How does a small protein grip a surface that mixes greasy side chains with charged ones? The site on this bacterial acyl-CoA thioesterase is largely helical, with phenylalanine, leucine and alanine lying among arginines and glutamates. A binder must cover the nonpolar parts without stranding a charge.

Target sequence: MSFEELVPESSYIVRFSDCDPFGHLNNARYIDYFINAREDHLRDTYDMDLADYAKEGLGWVVSGHDIVYVRPANYNERIVIRSSLIAMDANRLWVEMTMLNAEGTQLKAMLWSRFTPIDVRTGRRCEHPDSFIDSFKRLVLPQAAPGESLQERASRLAKALKAAEPAA

Starting binder, a 69-residue minibinder: MLEELDRYLRENFRRYLGDDFRIEAEELDDGSIKADVYYRDDKGRDAIARMIFSYRDGELSLDLQRRIQ

Modelled complex:
Amino acid sequence: MSFEELVPESSYIVRFSDCDPFGHLNNARYIDYFINAREDHLRDTYDMDLADYAKEGLGWVVSGHDIVYVRPANYNERIVIRSSLIAMDANRLWVEMTMLNAEGTQLKAMLWSRFTPIDVRTGRRCEHPDSFIDSFKRLVLPQAAPGESLQERASRLAKALKAAEPAA
Amino acid sequence: MLEELDRYLRENFRRYLGDDFRIEAEELDDGSIKADVYYRDDKGRDAIARMIFSYRDGELSLDLQRRIQ
Repeated sequence: MSFEELVPESSYIVRFSDCDPFGHLNNARYIDYFINAREDHLRDTYDMDLADYAKEGLGWVVSGHDIVYVRPANYNERIVIRSSLIAMDANRLWVEMTMLNAEGTQLKAMLWSRFTPIDVRTGRRCEHPDSFIDSFKRLVLPQAAPGESLQERASRLAKALKAAEPAA
Repeated sequence: MLEELDRYLRENFRRYLGDDFRIEAEELDDGSIKADVYYRDDKGRDAIARMIFSYRDGELSLDLQRRIQ
């Protein structure tokens, strides 16, 4: 397990059909980009195929999203999405996702998502098996501070992105 | 500050950074800490992770990390 696996990332091109008449990614489309990116990260970084878990009877539904929009993503712009597991227990996963410019220096949007495990055979809520918890607790990166709002976390990350740039 | 950073990294990231990492850190004007962590990756290569820390309610918090080498 490499250190980079705590915050996997991927890049995408903002597509014409997802934009408003001003050439900006529609606010409703941000969530599609984020969720597809999280699935890509699960597959490509963690070798997790959600279909394999479904064969064993375990799936997840989104039980909530919180999103902030900081800067527009433009038509035909290459953007970067990062994701991390920020908390986990028997009943929920909490995931933070960020959309950045191509250079990874400017925050465009941040999403906090809650996922609830379900028994795919019945469609009812269930608990994460202990084996799942034991396997994935090492990936928890608690980047949100206790009581911190999404807006506060986004501001803190934007500052950190600037601070991480090389000196001029 | 280096002792606190070293303790944080050993407690939270030892399995990724190994036992023999080195920290170069500076406090920035806004009170945040920029730390370059020199380590050997899981393939035996020399690597650098840039990390930004801040204090929240007296506790050290990792705001951002990225590999820069």

All structures and binding effects here are computed, and only experiments could confirm them. Each round alters the current lead, initially the starting binder. Swapped residues belong to the binder, and the residues they touch belong to the target.

## Round 1: Positions 56 and 66

R56 rests on target A145 and E148 and forms a salt bridge with E152, while R66 grazes G104 and A164. What is the net effect on binding of R56→E with R66→L?

Prediction: A net loss, so the starting binder stays.

The variant has no reliable pose. A glutamate facing two target glutamates may be repelled, though the swap at 66 could also contribute.

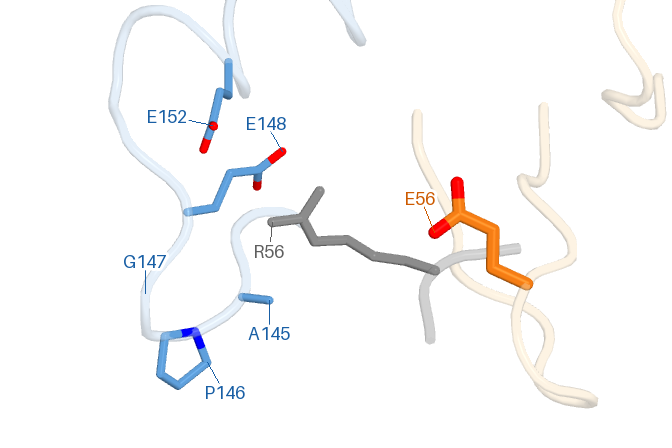
R56→E near target A145, E148 and E152, with the old side chain gray, the new one orange and target residues blue. Only one of the repeated predictions is pictured each time, with dashes for its possible hydrogen bonds; the description keeps to bonds found in a majority of the models.

## Round 2: Positions 62 and 65

L62 brushes target L141, Q143 and R156, and Q65 lies against F3. What happens to binding with L62→V and Q65→Y?

Prediction: It likely stays put, and the lead is unchanged.

Y65 keeps F3 and hydrogen-bonds to the R82 backbone, but V62 misses L141 and binder M51 leaves F3. Gains and losses may cancel.

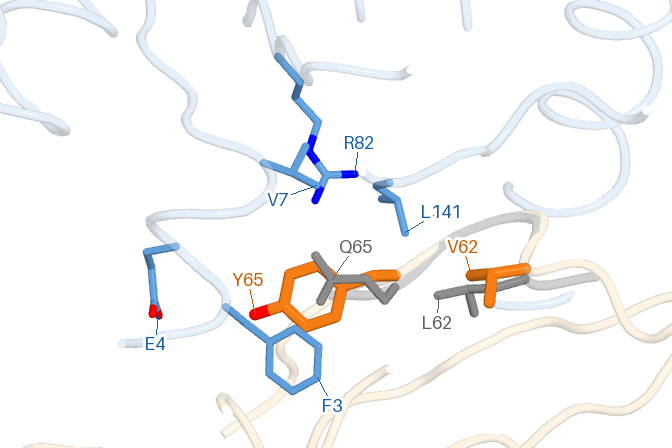
Q65→Y and L62→V with target F3, R82 and L141.

## Round 3: Positions 28 and 65

L28 touches target A163, and Q65 touches F3. What would you expect from L28→G with Q65→M?

Prediction: Stronger binding, probably. Both swaps enter the lead.

G28 makes no lasting contact, while M65 reaches F3, L6 and L141. Replacing a polar amide with a flexible nonpolar chain plausibly suits this greasy patch, although neither swap is tested alone.

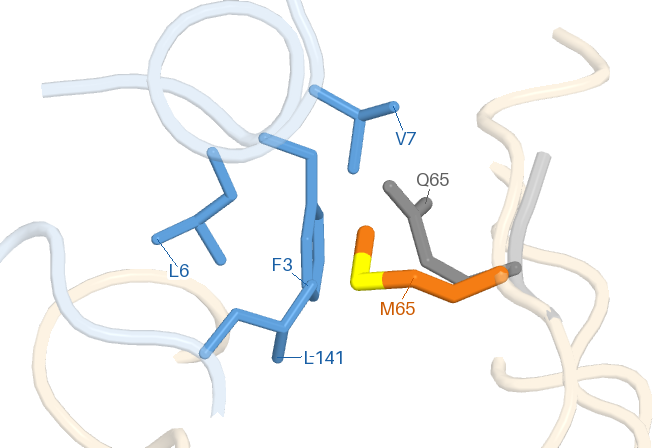
Q65→M with target F3, L6 and L141.

## Round 4: Positions 16 and 56

Y16 covers target M1, S2, F3 and L6 and hydrogen-bonds to the R138 backbone. R56 touches A145 and now pairs with E148, but sits near the like-charged R156. Do Y16→R and R56→I impair binding?

Prediction: No, they improve it, and both are kept.

R16 retains the tyrosine's contacts and adds a hydrogen bond to the S2 backbone. I56 lies against A145 and R156, perhaps relieving repulsion. Together these seem to outweigh the lost salt bridge, binder S61's lost bond to R156 and M65's retreat from L141.

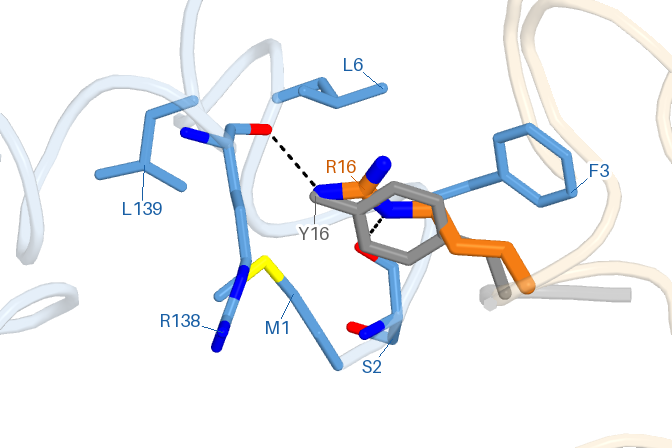
Y16→R with target M1, S2, F3, L6 and R138.

## Round 5: Positions 13 and 65

F13 sits against target F3, L6 and L141, and M65 against F3 and L6. Would F13→T with M65→N compromise the binder's hold?

Prediction: Yes, severely. The lead stands.

No dependable pose emerges. Both replacements are smaller and more polar, so they probably leave the patch around F3 poorly covered.

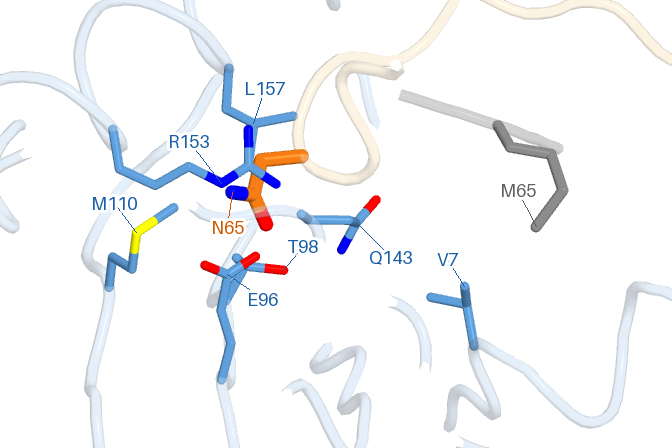
M65→N overlaid on the lead's pose, with target V7, M110, R153 and L157.

## Round 6: Positions 51 and 62

M51 touches target F3, and L62 makes a backbone hydrogen bond with R156. Are M51→Y and L62→H together beneficial, detrimental or neutral?

Prediction: Strongly detrimental, and neither is kept.

The complex cannot be modelled with confidence. Rigid, partly polar rings may fit badly where aliphatic chains sat, but either swap could be responsible.

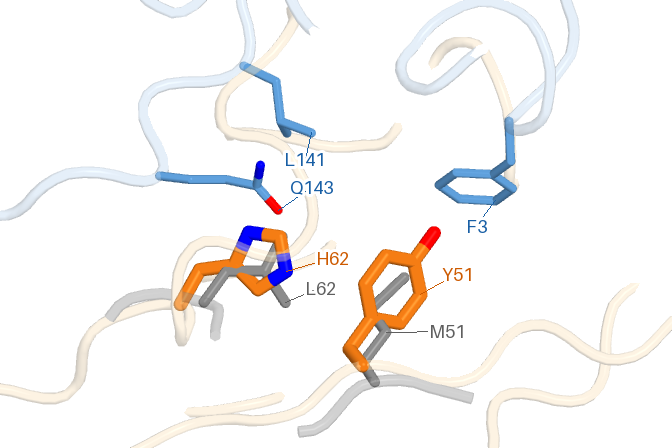
L62→H and M51→Y overlaid on the lead's pose, with target F3, L141 and Q143.

## Round 7: Positions 49 and 65

A49 and M65 both meet target F3, and M65 also meets L6. What net effect do A49→T and M65→S have on binding?

Prediction: A large loss, leaving the lead in place.

The binder finds no convincing placement. Serine probably gives up nonpolar cover, while branched threonine may crowd F3.

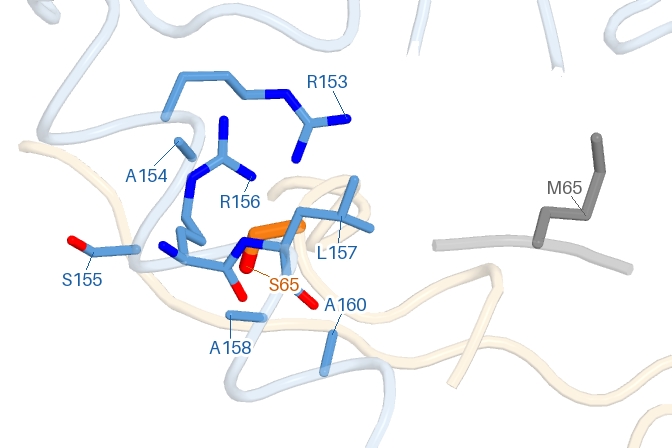
M65→S overlaid on the lead's pose, with target R153, R156, L157 and A160.

## Round 8: Positions 16 and 50

R16 spans target M1, S2, F3 and L6, bonding to the S2 and R138 backbones. R50 touches A164 and bonds to its backbone. Where does binding go with R16→E and R50→E?

Prediction: It likely stays level, so the lead holds.

E16 keeps the packing without those hydrogen bonds. E50 still touches A164 and bonds to the backbone of E165, which gains a salt bridge from binder K34. Positive charge seems dispensable at 16 and 50, though new contacts may mask a cost.

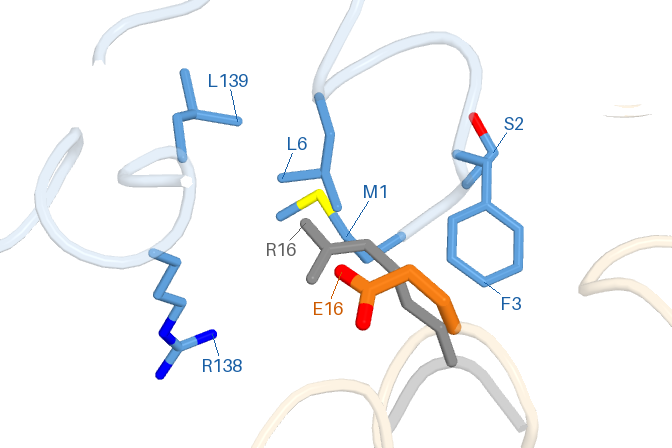
R16→E with target S2, F3, L6 and R138.

## Round 9: Positions 15 and 61

R15 only skims target R138, as S61 does A145 and R156. What should we expect of R15→N with S61→M?

Prediction: Roughly unchanged binding, and neither is adopted.

N15 settles against M1, and M61 against A145. These contacts may be too peripheral to matter much.

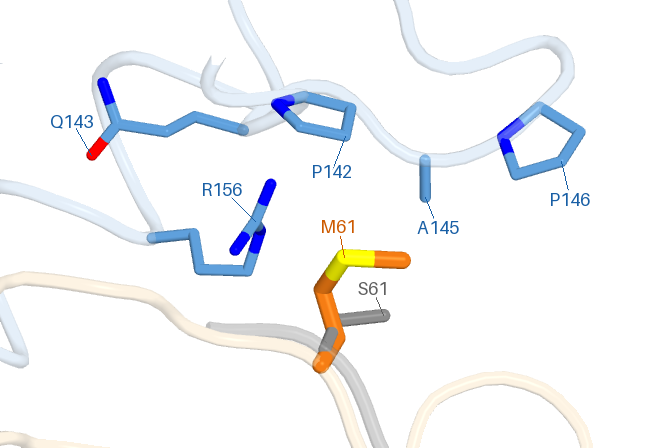
S61→M with target Q143, A145 and R156.

## Round 10: Positions 34 and 54

K34 lightly touches target A163 and E165, and S54 just reaches R156. Does K34→M with S54→V impair binding?

Prediction: Yes, greatly. The lead is retained.

No trustworthy pose results, and such faint original contacts do not explain why.

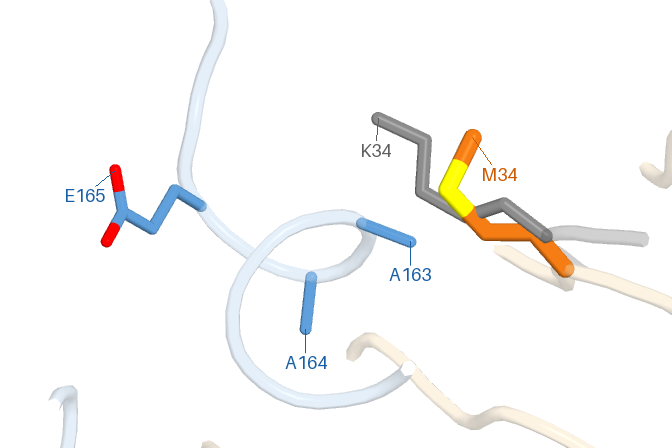
K34→M with target A163, A164 and E165.

## Round 11: Positions 61 and 65

S61 grazes target A145 and R156, while M65 lies on F3 and L6. Would S61→V and M65→L loosen the hold?

Prediction: Unlikely; it would probably tighten. This variant becomes the lead.

V61 rests on A145. L65 keeps F3, though not L6, and both it and binder R66 gain backbone hydrogen bonds, to R82 and G104 respectively. Valine favors strands and leucine is less flexible than methionine, so the pair may seat this strand better.

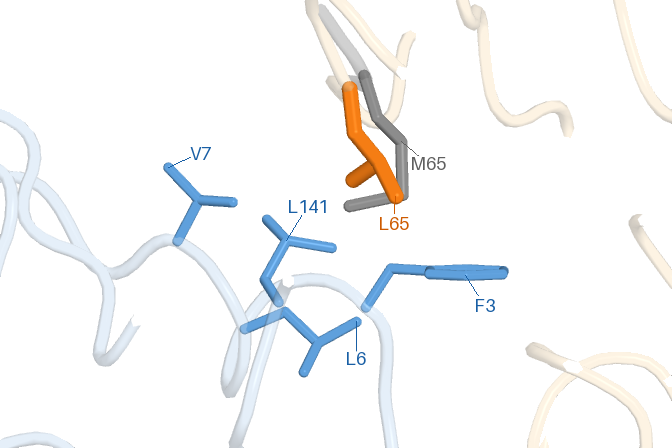
M65→L with target F3, L6, V7 and L141.

## Round 12: Positions 15 and 61

R15 now leans on the like-charged target R138, and V61 on A145. Which label fits R15→Q with V61→Q: beneficial, detrimental or neutral?

Prediction: Neutral, so the lead carries on.

Q15 moves to M1, and Q61 keeps A145 while bonding to the P142 and Q143 backbones. Binder L65 gains L6 and L141, but the bonds to R82 and G104 disappear, perhaps an even trade.

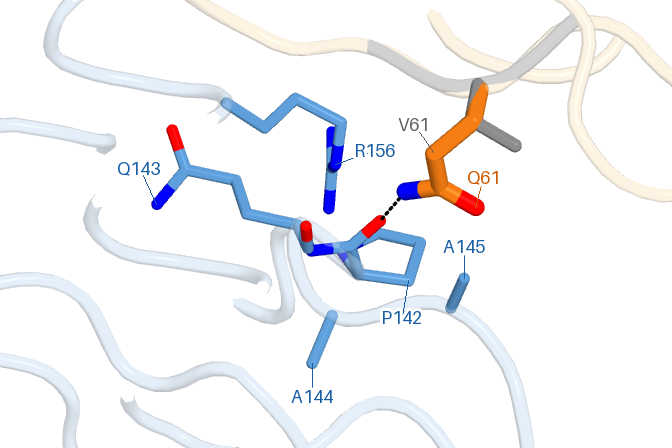
V61→Q with target P142, Q143 and A145.

## Round 13: Positions 17 and 52

L17 touches target F3, and I52 covers A160, A163 and A164. What is the net effect on binding of L17→F with I52→Q?

Prediction: A large loss. Both are dropped.

F17 has no stable contact, and binder F13 and Y39 also leave F3. Q52 bonds to the A160 backbone but abandons the other two alanines. A hydrogen bond seems poor compensation for thinner packing on two nonpolar patches.

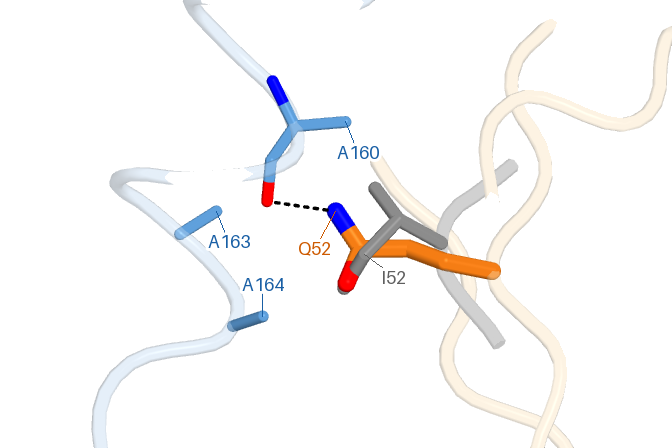
I52→Q with target A160, A163 and A164.

## Round 14: Positions 13 and 42

F13 contacts target F3, L6 and L141, and the loop residue D42 bonds to the M1 backbone. What happens to binding with F13→K and D42→G?

Prediction: It likely falls steeply, and the lead stays.

The pose becomes uncertain. Lysine would bring charge into a greasy cluster, and glycine removes the side chain near M1 and may loosen the loop.

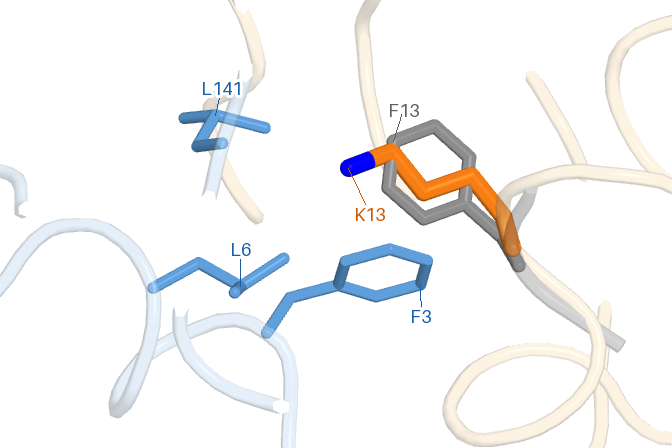
F13→K overlaid on the lead's pose, with target F3, L6 and L141.

## Round 15: Positions 54 and 65

S54 brushes target R156, while L65 touches F3 and bonds to the R82 backbone. What would you expect from S54→K with L65→R?

Prediction: Much weaker binding, likely. Neither is kept.

No pose is well supported. Both swaps add positive charge near target arginines, and R65 would also put a charge beside F3.

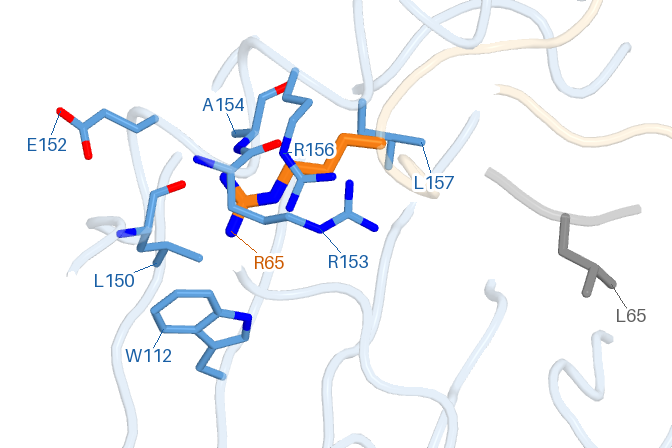
L65→R overlaid on the lead's pose, with target W112, R153, R156 and L157.

## Round 16: Positions 63 and 65

D63 touches target R156 and A160, with a salt bridge to R156 and a backbone hydrogen bond to R153. L65 meets F3 and R82. Do D63→H and L65→Y impair binding?

Prediction: Yes, severely, so the lead is unchanged.

There is no credible pose. Tyrosine at 65 was tolerated in round 2, which casts suspicion on the lost salt bridge, although the surrounding sequence differs.

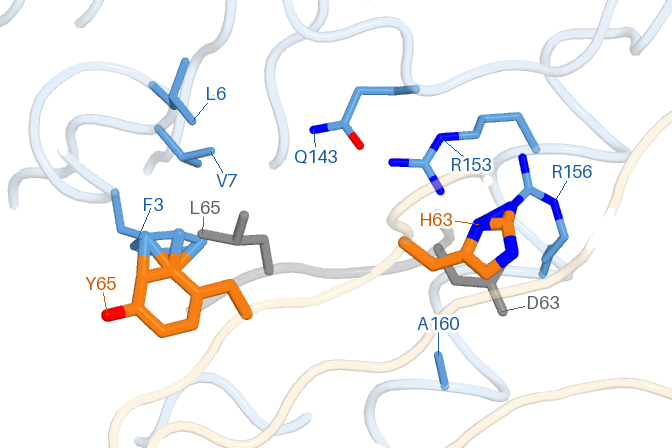
D63→H and L65→Y with target F3, R153, R156 and A160.

## What this target wants

The best design comes from round 11 and is predicted to bind far better than the start. It carries Y16→R, L28→G, R56→I, S61→V and Q65→L.

Final binder: MLEELDRYLRENFRRRLGDDFRIEAEEGDDGSIKADVYYRDDKGRDAIARMIFSYIDGELVLDLLRRIQ

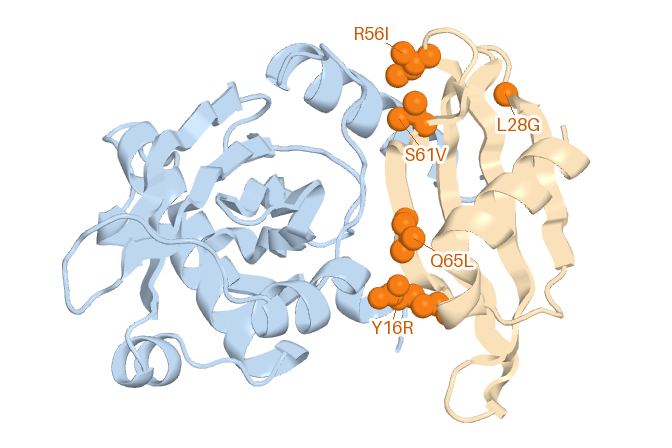
The final complex, with the target pale blue, the binder pale orange and the changed side chains as orange spheres.

The predictions favor nonpolar cover on two patches. Binder F13, L17, Y39, A49, M51 and L65 gather around target F3, with F13 extending to L6 and L141. Binder I52 and L64 cover the helix from target L157 to A164. Leucine or methionine appears best at 65, and an uncharged, nonpolar chain suits 56.

Polar contacts complete the modelled interface: binder D63 pairs with target R156, R67 pairs with E4, and R16 bonds to the target backbone. Binder positions 15, 16, 50 and 61 tolerate varied chemistry.

The predictions argue against small polar or positively charged residues at 13 and 65, glutamine at 52, glutamate at 56, and giving up D63. Because the swaps come in pairs, each single-position preference remains an inference.